Side-chain swaps in a minibinder against a death-on-curing family toxin

The target is a type II toxin-antitoxin system death-on-curing family toxin from a Rhodothermaceae bacterium.

Target sequence: MITRDHYRVELRDALRANQLAVGAKSRVLRESDLLSALGRPYHGYHESIYEKAAALVHAIIFNHAFFDGNKRTALYLVELLLKKSGYKLLGSDAEIYQNFCFVAAGKLSYEGLKEWLESIIVPLD

Starting binder sequence: MSRREQFLENTKKHPEFKELIKLMKENGLTDDEIVDIFMHLFQVMMKHGDDADEDILKNALVEFAKENNIDVTEEQAEEYVKKFLGFFKN

In silico complex, binder last:
Amino acid sequence: MITRDHYRVELRDALRANQLAVGAKSRVLRESDLLSALGRPYHGYHESIYEKAAALVHAIIFNHAFFDGNKRTALYLVELLLKKSGYKLLGSDAEIYQNFCFVAAGKLSYEGLKEWLESIIVPLD
Amino acid sequence: MSRREQFLENTKKHPEFKELIKLMKENGLTDDEIVDIFMHLFQVMMKHGDDADEDILKNALVEFAKENNIDVTEEQAEEYVKKFLGFFKN
Repeated sequence: MITRDHYRVELRDALRANQLAVGAKSRVLRESDLLSALGRPYHGYHESIYEKAAALVHAIIFNHAFFDGNKRTALYLVELLLKKSGYKLLGSDAEIYQNFCFVAAGKLSYEGLKEWLESIIVPLD
Repeated sequence: MSRREQFLENTKKHPEFKELIKLMKENGLTDDEIVDIFMHLFQVMMKHGDDADEDILKNALVEFAKENNIDVTEEQAEEYVKKFLGFFKN
């Protein structure tokens, strides 16, 4: 079985996602933190789509890359990552946002987030 | 286990939410009603982002409960929302 090529989320994707999330309030707090978060999935041992998705989401939220809308931006970006990589999320936005809120509150670790994502990420076909 | 059951169990992992759920059950709410309320509150939080405050969530809960024939007084809604948001504040 051939694994799917994984899309690499770019800076322009993240800027667009934050603008969709908060409109005119869109603002990067520190570009280096944002670039670090976007690179996180491809640094070290994040080989599976589940690892990359968890790394991206956790880094965007924990690095606080944007002034506002980090959780909503992370949702848009992980959906983009997955869709362009041939995957989708099961579940409602409320279910997904719940866990992103737990990450932001320090109540869900990278590993916990990855394990949950394994239960809801499925191939598009 | 259904996705609704998984959502509730995922919430119960956190002691502060477990206590809120216990209060809601003591006040007569079913598991299904509690799941519906929490899903709605997270949806409202997602829609409003950092602007979501106690008043926004309380009003949303009261409207949701009325529309869905869920027995929640305004005083109960205020208490539930304060505890709900308190989980996410540091």

All structures and changes in binding described here are computed predictions, and none has been checked by experiment.

The first mutant swaps M to K at positions 45 and 46, in the binder's third helix. M45 only brushes the target's Y97 and C101, while M46 rests against its R72, D93 and Y97. The pair is computed to be favorable. K45 settles against Y97, and K46 keeps the R72 and Y97 contacts while forming a salt bridge with D93. Lysine probably suits this spot because its carbon chain can lie along a ring while its charged tip reaches an acid. Both swaps are kept in the reference, the best design so far, on which each new mutant is built.

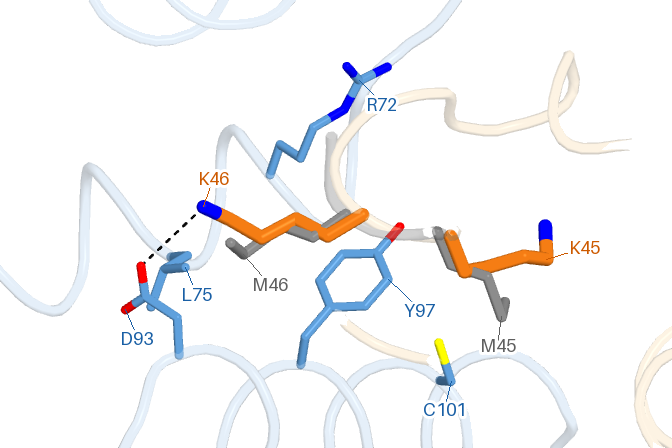
M to K at positions 45 and 46 near the target's R72, D93 and Y97, with old side chains gray, new ones orange and target residues blue. Each close-up shows one of several predicted models, with close polar atoms joined by dashes; the discussion ignores those that don't recur across predictions.

The next mutant has F to E at position 17, M to W at 39 and F to M at 87. In the reference, F17 and F87 both touch the target's F102, F87 also reaches its A105 and K107, and M39 meets its A94. This is a far poorer predicted binder, with no reliable placement on the target. Removing two rings from around F102 may be responsible, as may the bulky tryptophan.

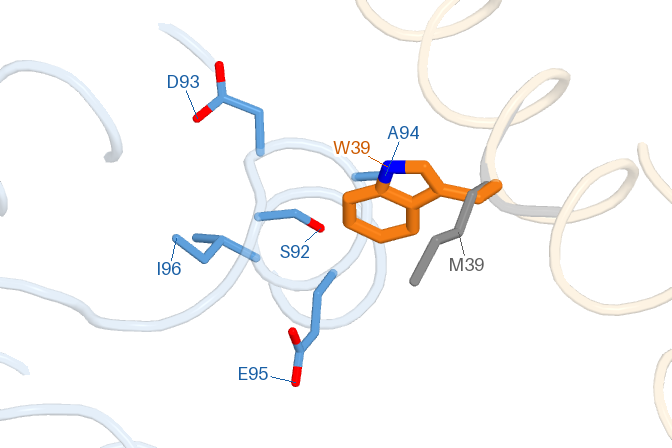
M to W at position 39, overlaid on the reference pose near the target's A94 and E95.

Two swaps in the third helix follow, I to V at position 34 and M to E at 39. I34 makes no lasting contact, and M39 lies against the target's A94. The change is computed to be unfavorable. V34 stays out of contact and E39 still meets A94, so the contacts explain little. An acid may be unwelcome near the target's D93 and E95.

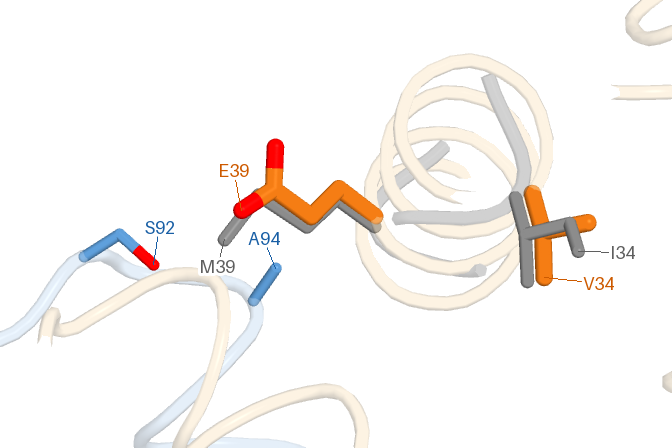
M to E at position 39 and I to V at 34, with the target's S92 and A94.

Another mutant combines T to L at position 11, Q to K at 43 and K to L at 46. T11, in the first helix, hydrogen-bonds to the target's Q98, Q43 grazes its A94, and K46 pairs with its D93. Together the swaps are computed to be strongly unfavorable. K43 still only grazes A94. The leucines touch the old partners but can form neither the hydrogen bond nor the salt bridge, which likely matters. The binder's D51 also loses a salt bridge with the target's K25.

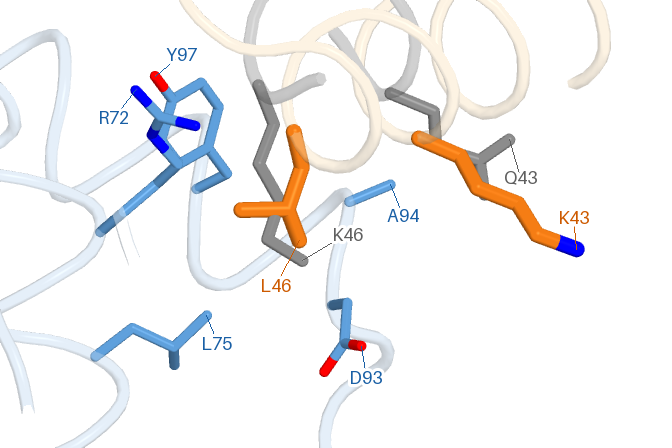
K to L at position 46 and Q to K at 43, near the target's R72, D93, A94 and Y97.

Next come T to I at position 11 and E to K at 78. T11 has its hydrogen bond to the target's Q98, whereas E78, in the fifth helix, has no regular partner on the target. The result is a much poorer predicted binder. I11 hardly reaches Q98, and K78 gains no contact. Isoleucine is branched like threonine but lacks its hydroxyl, making the lost bond the likelier cause, though the charge reversal could contribute.

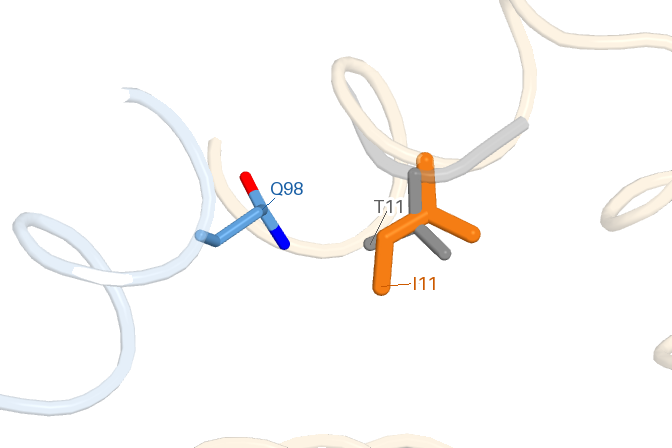
T to I at position 11 beside the target's Q98.

The following mutant carries H to E at position 14, K to R at 18 and Q to I at 43. H14 sits in a loop against the target's F102 and K107, K18 has no stable contact, and Q43 skims the target's A94. This one is a better predicted binder. E14 keeps both neighbors and adds a salt bridge with K107, I43 makes fuller contact with A94, and R18 remains unengaged. The binder's F7 also gains contact with A94, and its N10 with F102. The charge pair and the nonpolar cover for alanine may both help. All three swaps join the reference.

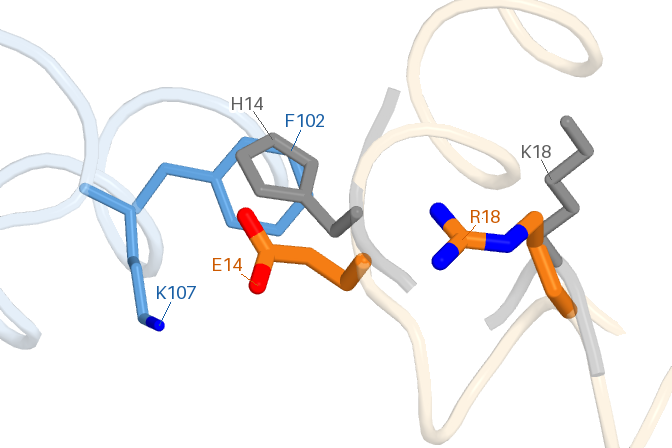
H to E at position 14 and K to R at 18, with the target's F102 and K107.

On this new reference, the swaps are T to I at position 11, F to L at 17 and H to L at 48. The old residues respectively hydrogen-bond to the target's Q98, lean on its F102 and brush its R72. The set is computed to be highly unfavorable. L17 still meets F102, but L48 loses touch and I11 only skims Q98 and F102. The binder's N10 also gives up its bond to the target's N99, suggesting a loosened polar network along the first helix.

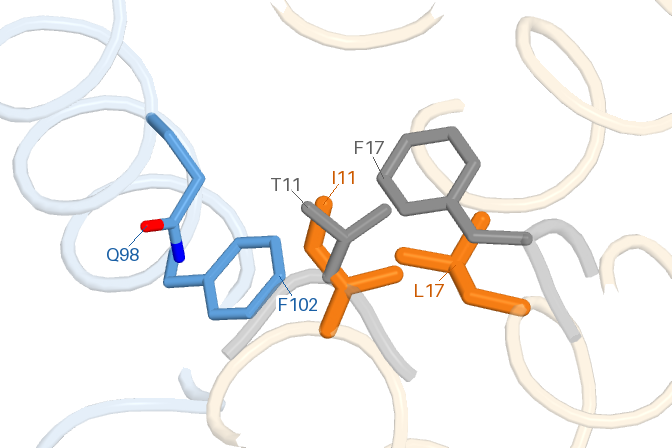
F to L at position 17 and T to I at 11, beside the target's Q98 and F102.

One mutant enlarges two side chains, with F to W at position 42 and D to E at 50. F42 lies against the target's A94, Q98 and C101, and D50 sits in a loop near the like-charged target residue D68. Predicted binding is essentially unchanged, and the reference stays. W42 keeps the same partners, while E50 lightly touches the target's D68 and K71. The pocket seems to accept a larger ring without rewarding it.

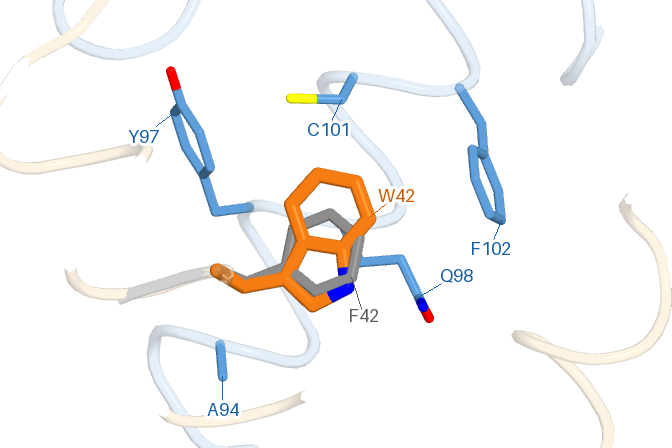
F to W at position 42 among the target's A94, Q98 and C101.

Now R to K at position 3 accompanies N to M at 10 and K to L at 46. R3 forms a salt bridge with the target's E95, N10 hydrogen-bonds to its Q98 and N99, and K46 pairs with its D93. The mutant is a far poorer predicted binder. K3 preserves its bridge. M10 touches Q98, N99, F102 and L108 on the target but loses both hydrogen bonds, and L46 retains only Y97. Broader nonpolar contact apparently cannot replace the polar pairings.

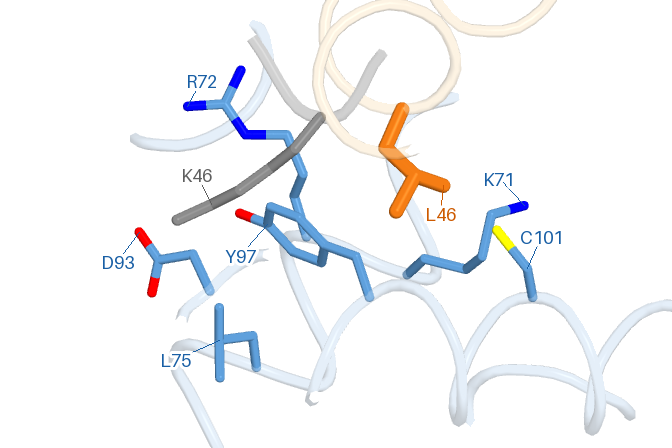
K to L at position 46 near the target's R72, D93 and Y97.

The next pair is K to R at position 45 and F to N at 87. K45 lies along the target's Y97, and F87, in the fifth helix, covers its F102 and A105. These swaps are computed to be very unfavorable, and the complex cannot be modelled with confidence. Since arginine retains the positive charge, replacing a large ring with a small polar group at a nonpolar patch is the more plausible cause.

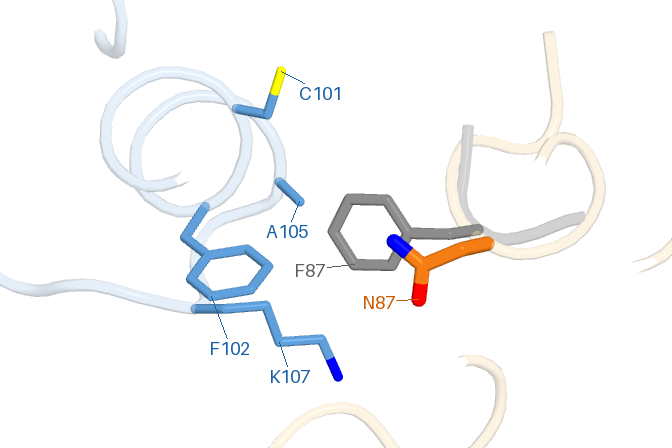
F to N at position 87, overlaid on the reference pose near the target's F102 and A105.

Two earlier swaps are then combined, F to L at position 17 and M to E at 39. F17 touches the target's F102, and M39 its A94. The combination is a poorer predicted binder. Both contacts survive, but the binder's E14 loses its bridge to the target's K107, and the binder's F87 leaves the target's A105. The smaller leucine may support this region less well, although E39 has also appeared in another unfavorable mutant.

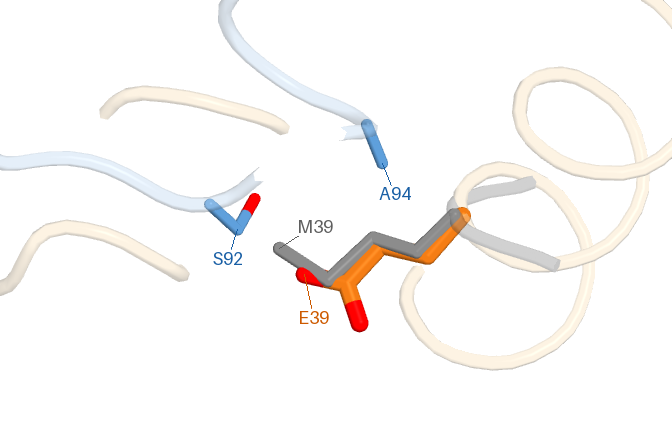
M to E at position 39 beside the target's S92 and A94.

A further mutant has R to M at position 3, F to N at 7 and K to N at 46. R3 and K46 bridge to the target's E95 and D93, and F7 rests on its A94, E95 and Q98. The outcome is computed to be sharply unfavorable, with no dependable binding arrangement. Losing both positive partners for the acids, along with a ring, probably removes too much support.

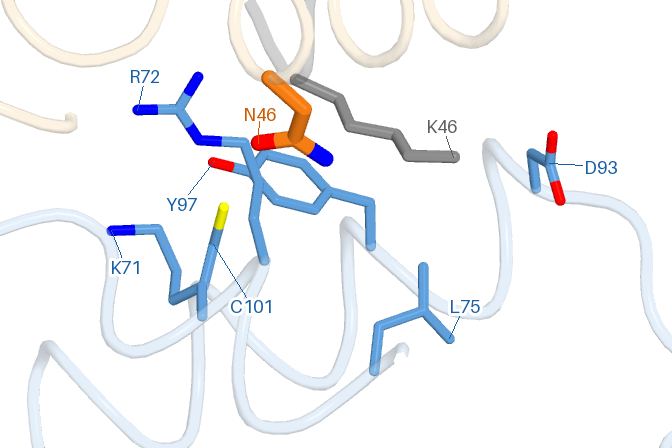
K to N at position 46, overlaid on the reference pose near the target's R72, D93 and Y97.

Back in the third helix, the swaps are M to F at position 39 and I to A at 43. Both old residues contact the target's A94. This yields a much poorer predicted binder. F39 still meets A94, but A43 scarcely reaches it. The binder's F7 loses A94 too, and its F42 loses the target's C101. A rigid ring in one place and a gap in another may upset the fit around the alanine.

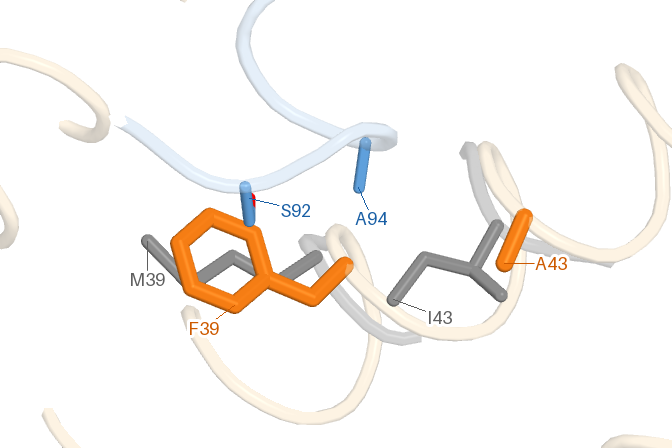
M to F at position 39 and I to A at 43, near the target's S92 and A94.

Then M to I at position 39 is paired with F to A at 88. M39 touches the target's A94, and F88, near the binder's end, touches its C101. The pair is computed to be strongly unfavorable. I39 maintains its contact, whereas A88 leaves C101 and only grazes the target's A105. Removing the ring likely leaves a cavity, though isoleucine may also fit less well than flexible methionine.

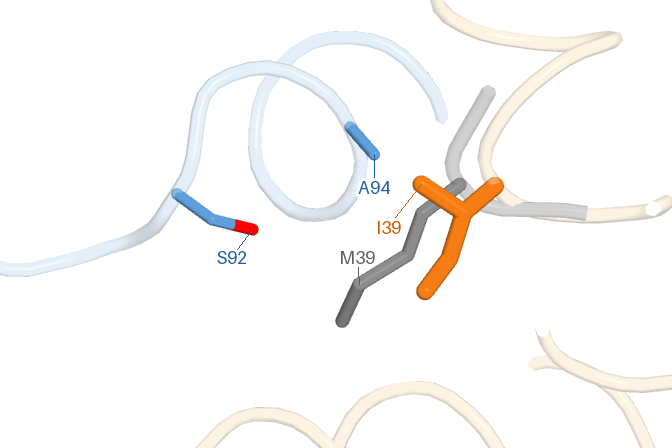
M to I at position 39 beside the target's S92 and A94.

Another set is R to H at position 3, F to Y at 7 and K to Q at 46. R3 and K46 pair with the target's E95 and D93, and F7 contacts its A94, E95 and Q98. The mutant is a poorer predicted binder. H3 hydrogen-bonds to E95 and Y7 to Q98, while Q46 keeps the target's R72 and Y97. However, both salt bridges disappear, as do the hydrogen bonds of the binder's N10. The new bonds seem to compensate only partly.

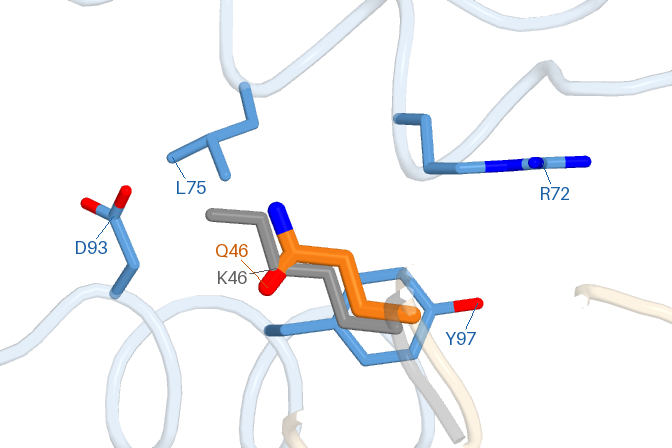
K to Q at position 46 near the target's R72, D93 and Y97.

Two lysines are replaced next, K to W at position 45 and K to L at 47. K45 rests along the target's Y97, and K47 just brushes its R72. The change is computed to be highly unfavorable. W45 contacts the target's C101 in place of Y97, and L47 still only brushes R72. Tryptophan may be too bulky here, and losing two positive charges near the target's acids could add to the cost.

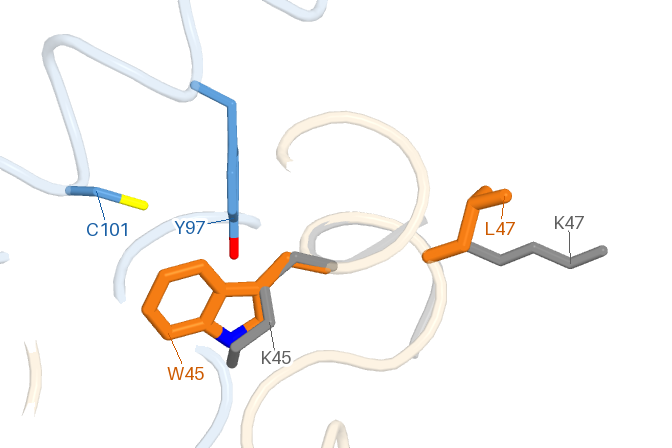
K to W at position 45 and K to L at 47, with the target's Y97 and C101.

The following mutant brings together K to L at position 46, D to Y at 50 and F to W at 87. K46 bridges to the target's D93, D50 lies near its D68, and F87 covers its F102 and A105. It is a far poorer predicted binder. Y50 removes the like-charge pairing and hydrogen-bonds to the target's H64, and W87 adds contact with its C101. Yet L46 cannot bridge to D93, and the binder's N10 loses both hydrogen bonds. Those losses apparently outweigh the gains.

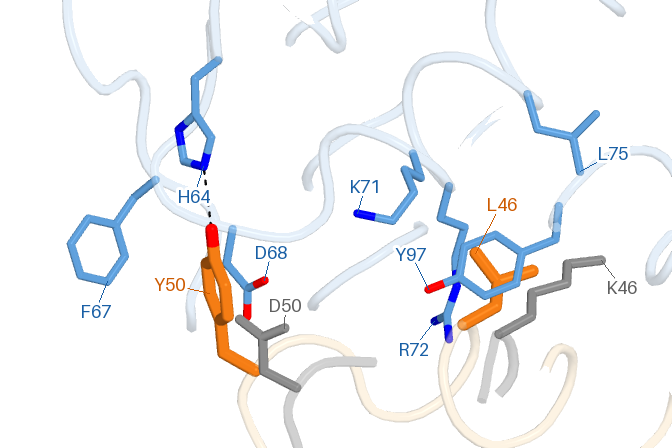
K to L at position 46 and D to Y at 50, near the target's H64, D68, R72 and Y97.

Three hydroxyl-bearing residues come next: T to S at position 11, F to Y at 17 and K to S at 46. T11 bonds to the target's Q98, F17 meets its F102, and K46 spans its R72, D93 and Y97. The trio is computed to be very unfavorable. S11 and Y17 preserve the old interactions, but S46 keeps only Y97. Suspicion therefore falls on the short, uncharged serine at 46, though that swap is not tested alone.

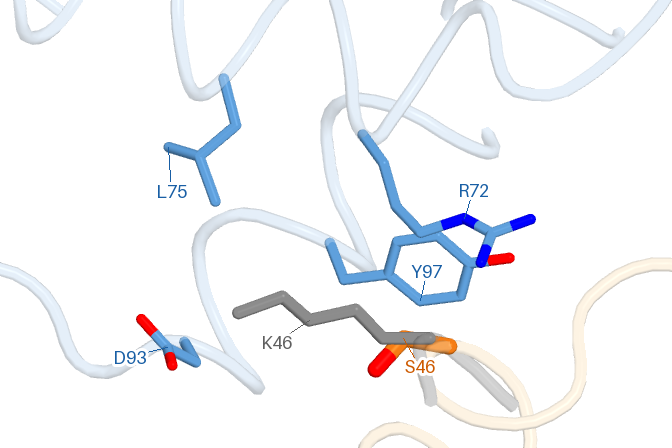
K to S at position 46 near the target's R72, D93 and Y97.

A different mutant carries R to F at position 3, I to M at 43 and F to Q at 88. R3 pairs with the target's E95, I43 touches its A94, and F88 touches its C101. This is a much poorer predicted binder, whose position on the target is too uncertain to read contacts from. Removing a salt bridge and a nonpolar anchor together is a likely reason.

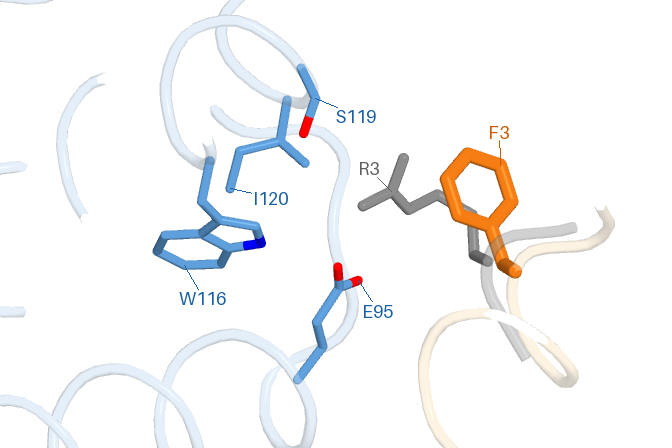
R to F at position 3, overlaid on the reference pose near the target's E95 and W116.

The best design overall is the standing reference, with M to K at positions 45 and 46, H to E at 14, K to R at 18 and Q to I at 43. It is a better predicted binder than the start, and its interface is modelled with confidence.

Final binder sequence: MSRREQFLENTKKEPEFRELIKLMKENGLTDDEIVDIFMHLFIVKKKHGDDADEDILKNALVEFAKENNIDVTEEQAEEYVKKFLGFFKN

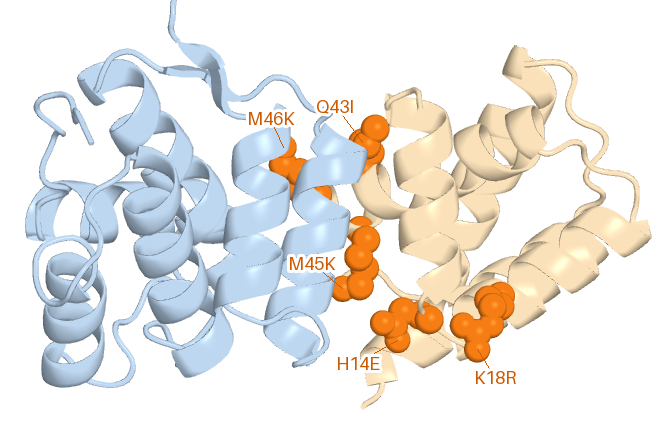
The whole final complex, with the target pale blue, the binder pale orange and side chains that differ from the start as orange spheres.

The predictions favor a binder that covers the target's helical stretch from D93 to A105 with nonpolar groups and matches the charges at its edges. Because swaps always come in groups, the preference at any single position is an inference. Binder position 46 favors a long positive side chain reaching the target's D93, and every mutant replacing that lysine is a poorer predicted binder. A positive residue at 3 suits the target's E95, an acid at 14 suits its K107, and lysine at 45 fits along its Y97. Asparagine at 10 and a small hydroxyl side chain at 11 supply hydrogen bonds to the target's Q98, with the asparagine also reaching its N99.

For the nonpolar cover, the predictions favor phenylalanine at binder positions 7, 17, 87 and 88, phenylalanine or tryptophan at 42, methionine at 39 and isoleucine at 43. Together these surround the target's A94, C101, F102 and A105. The models argue against shrinking these residues or making them polar, putting an acid or a ring at 39, and trading salt bridges or hydrogen bonds for extra nonpolar contact.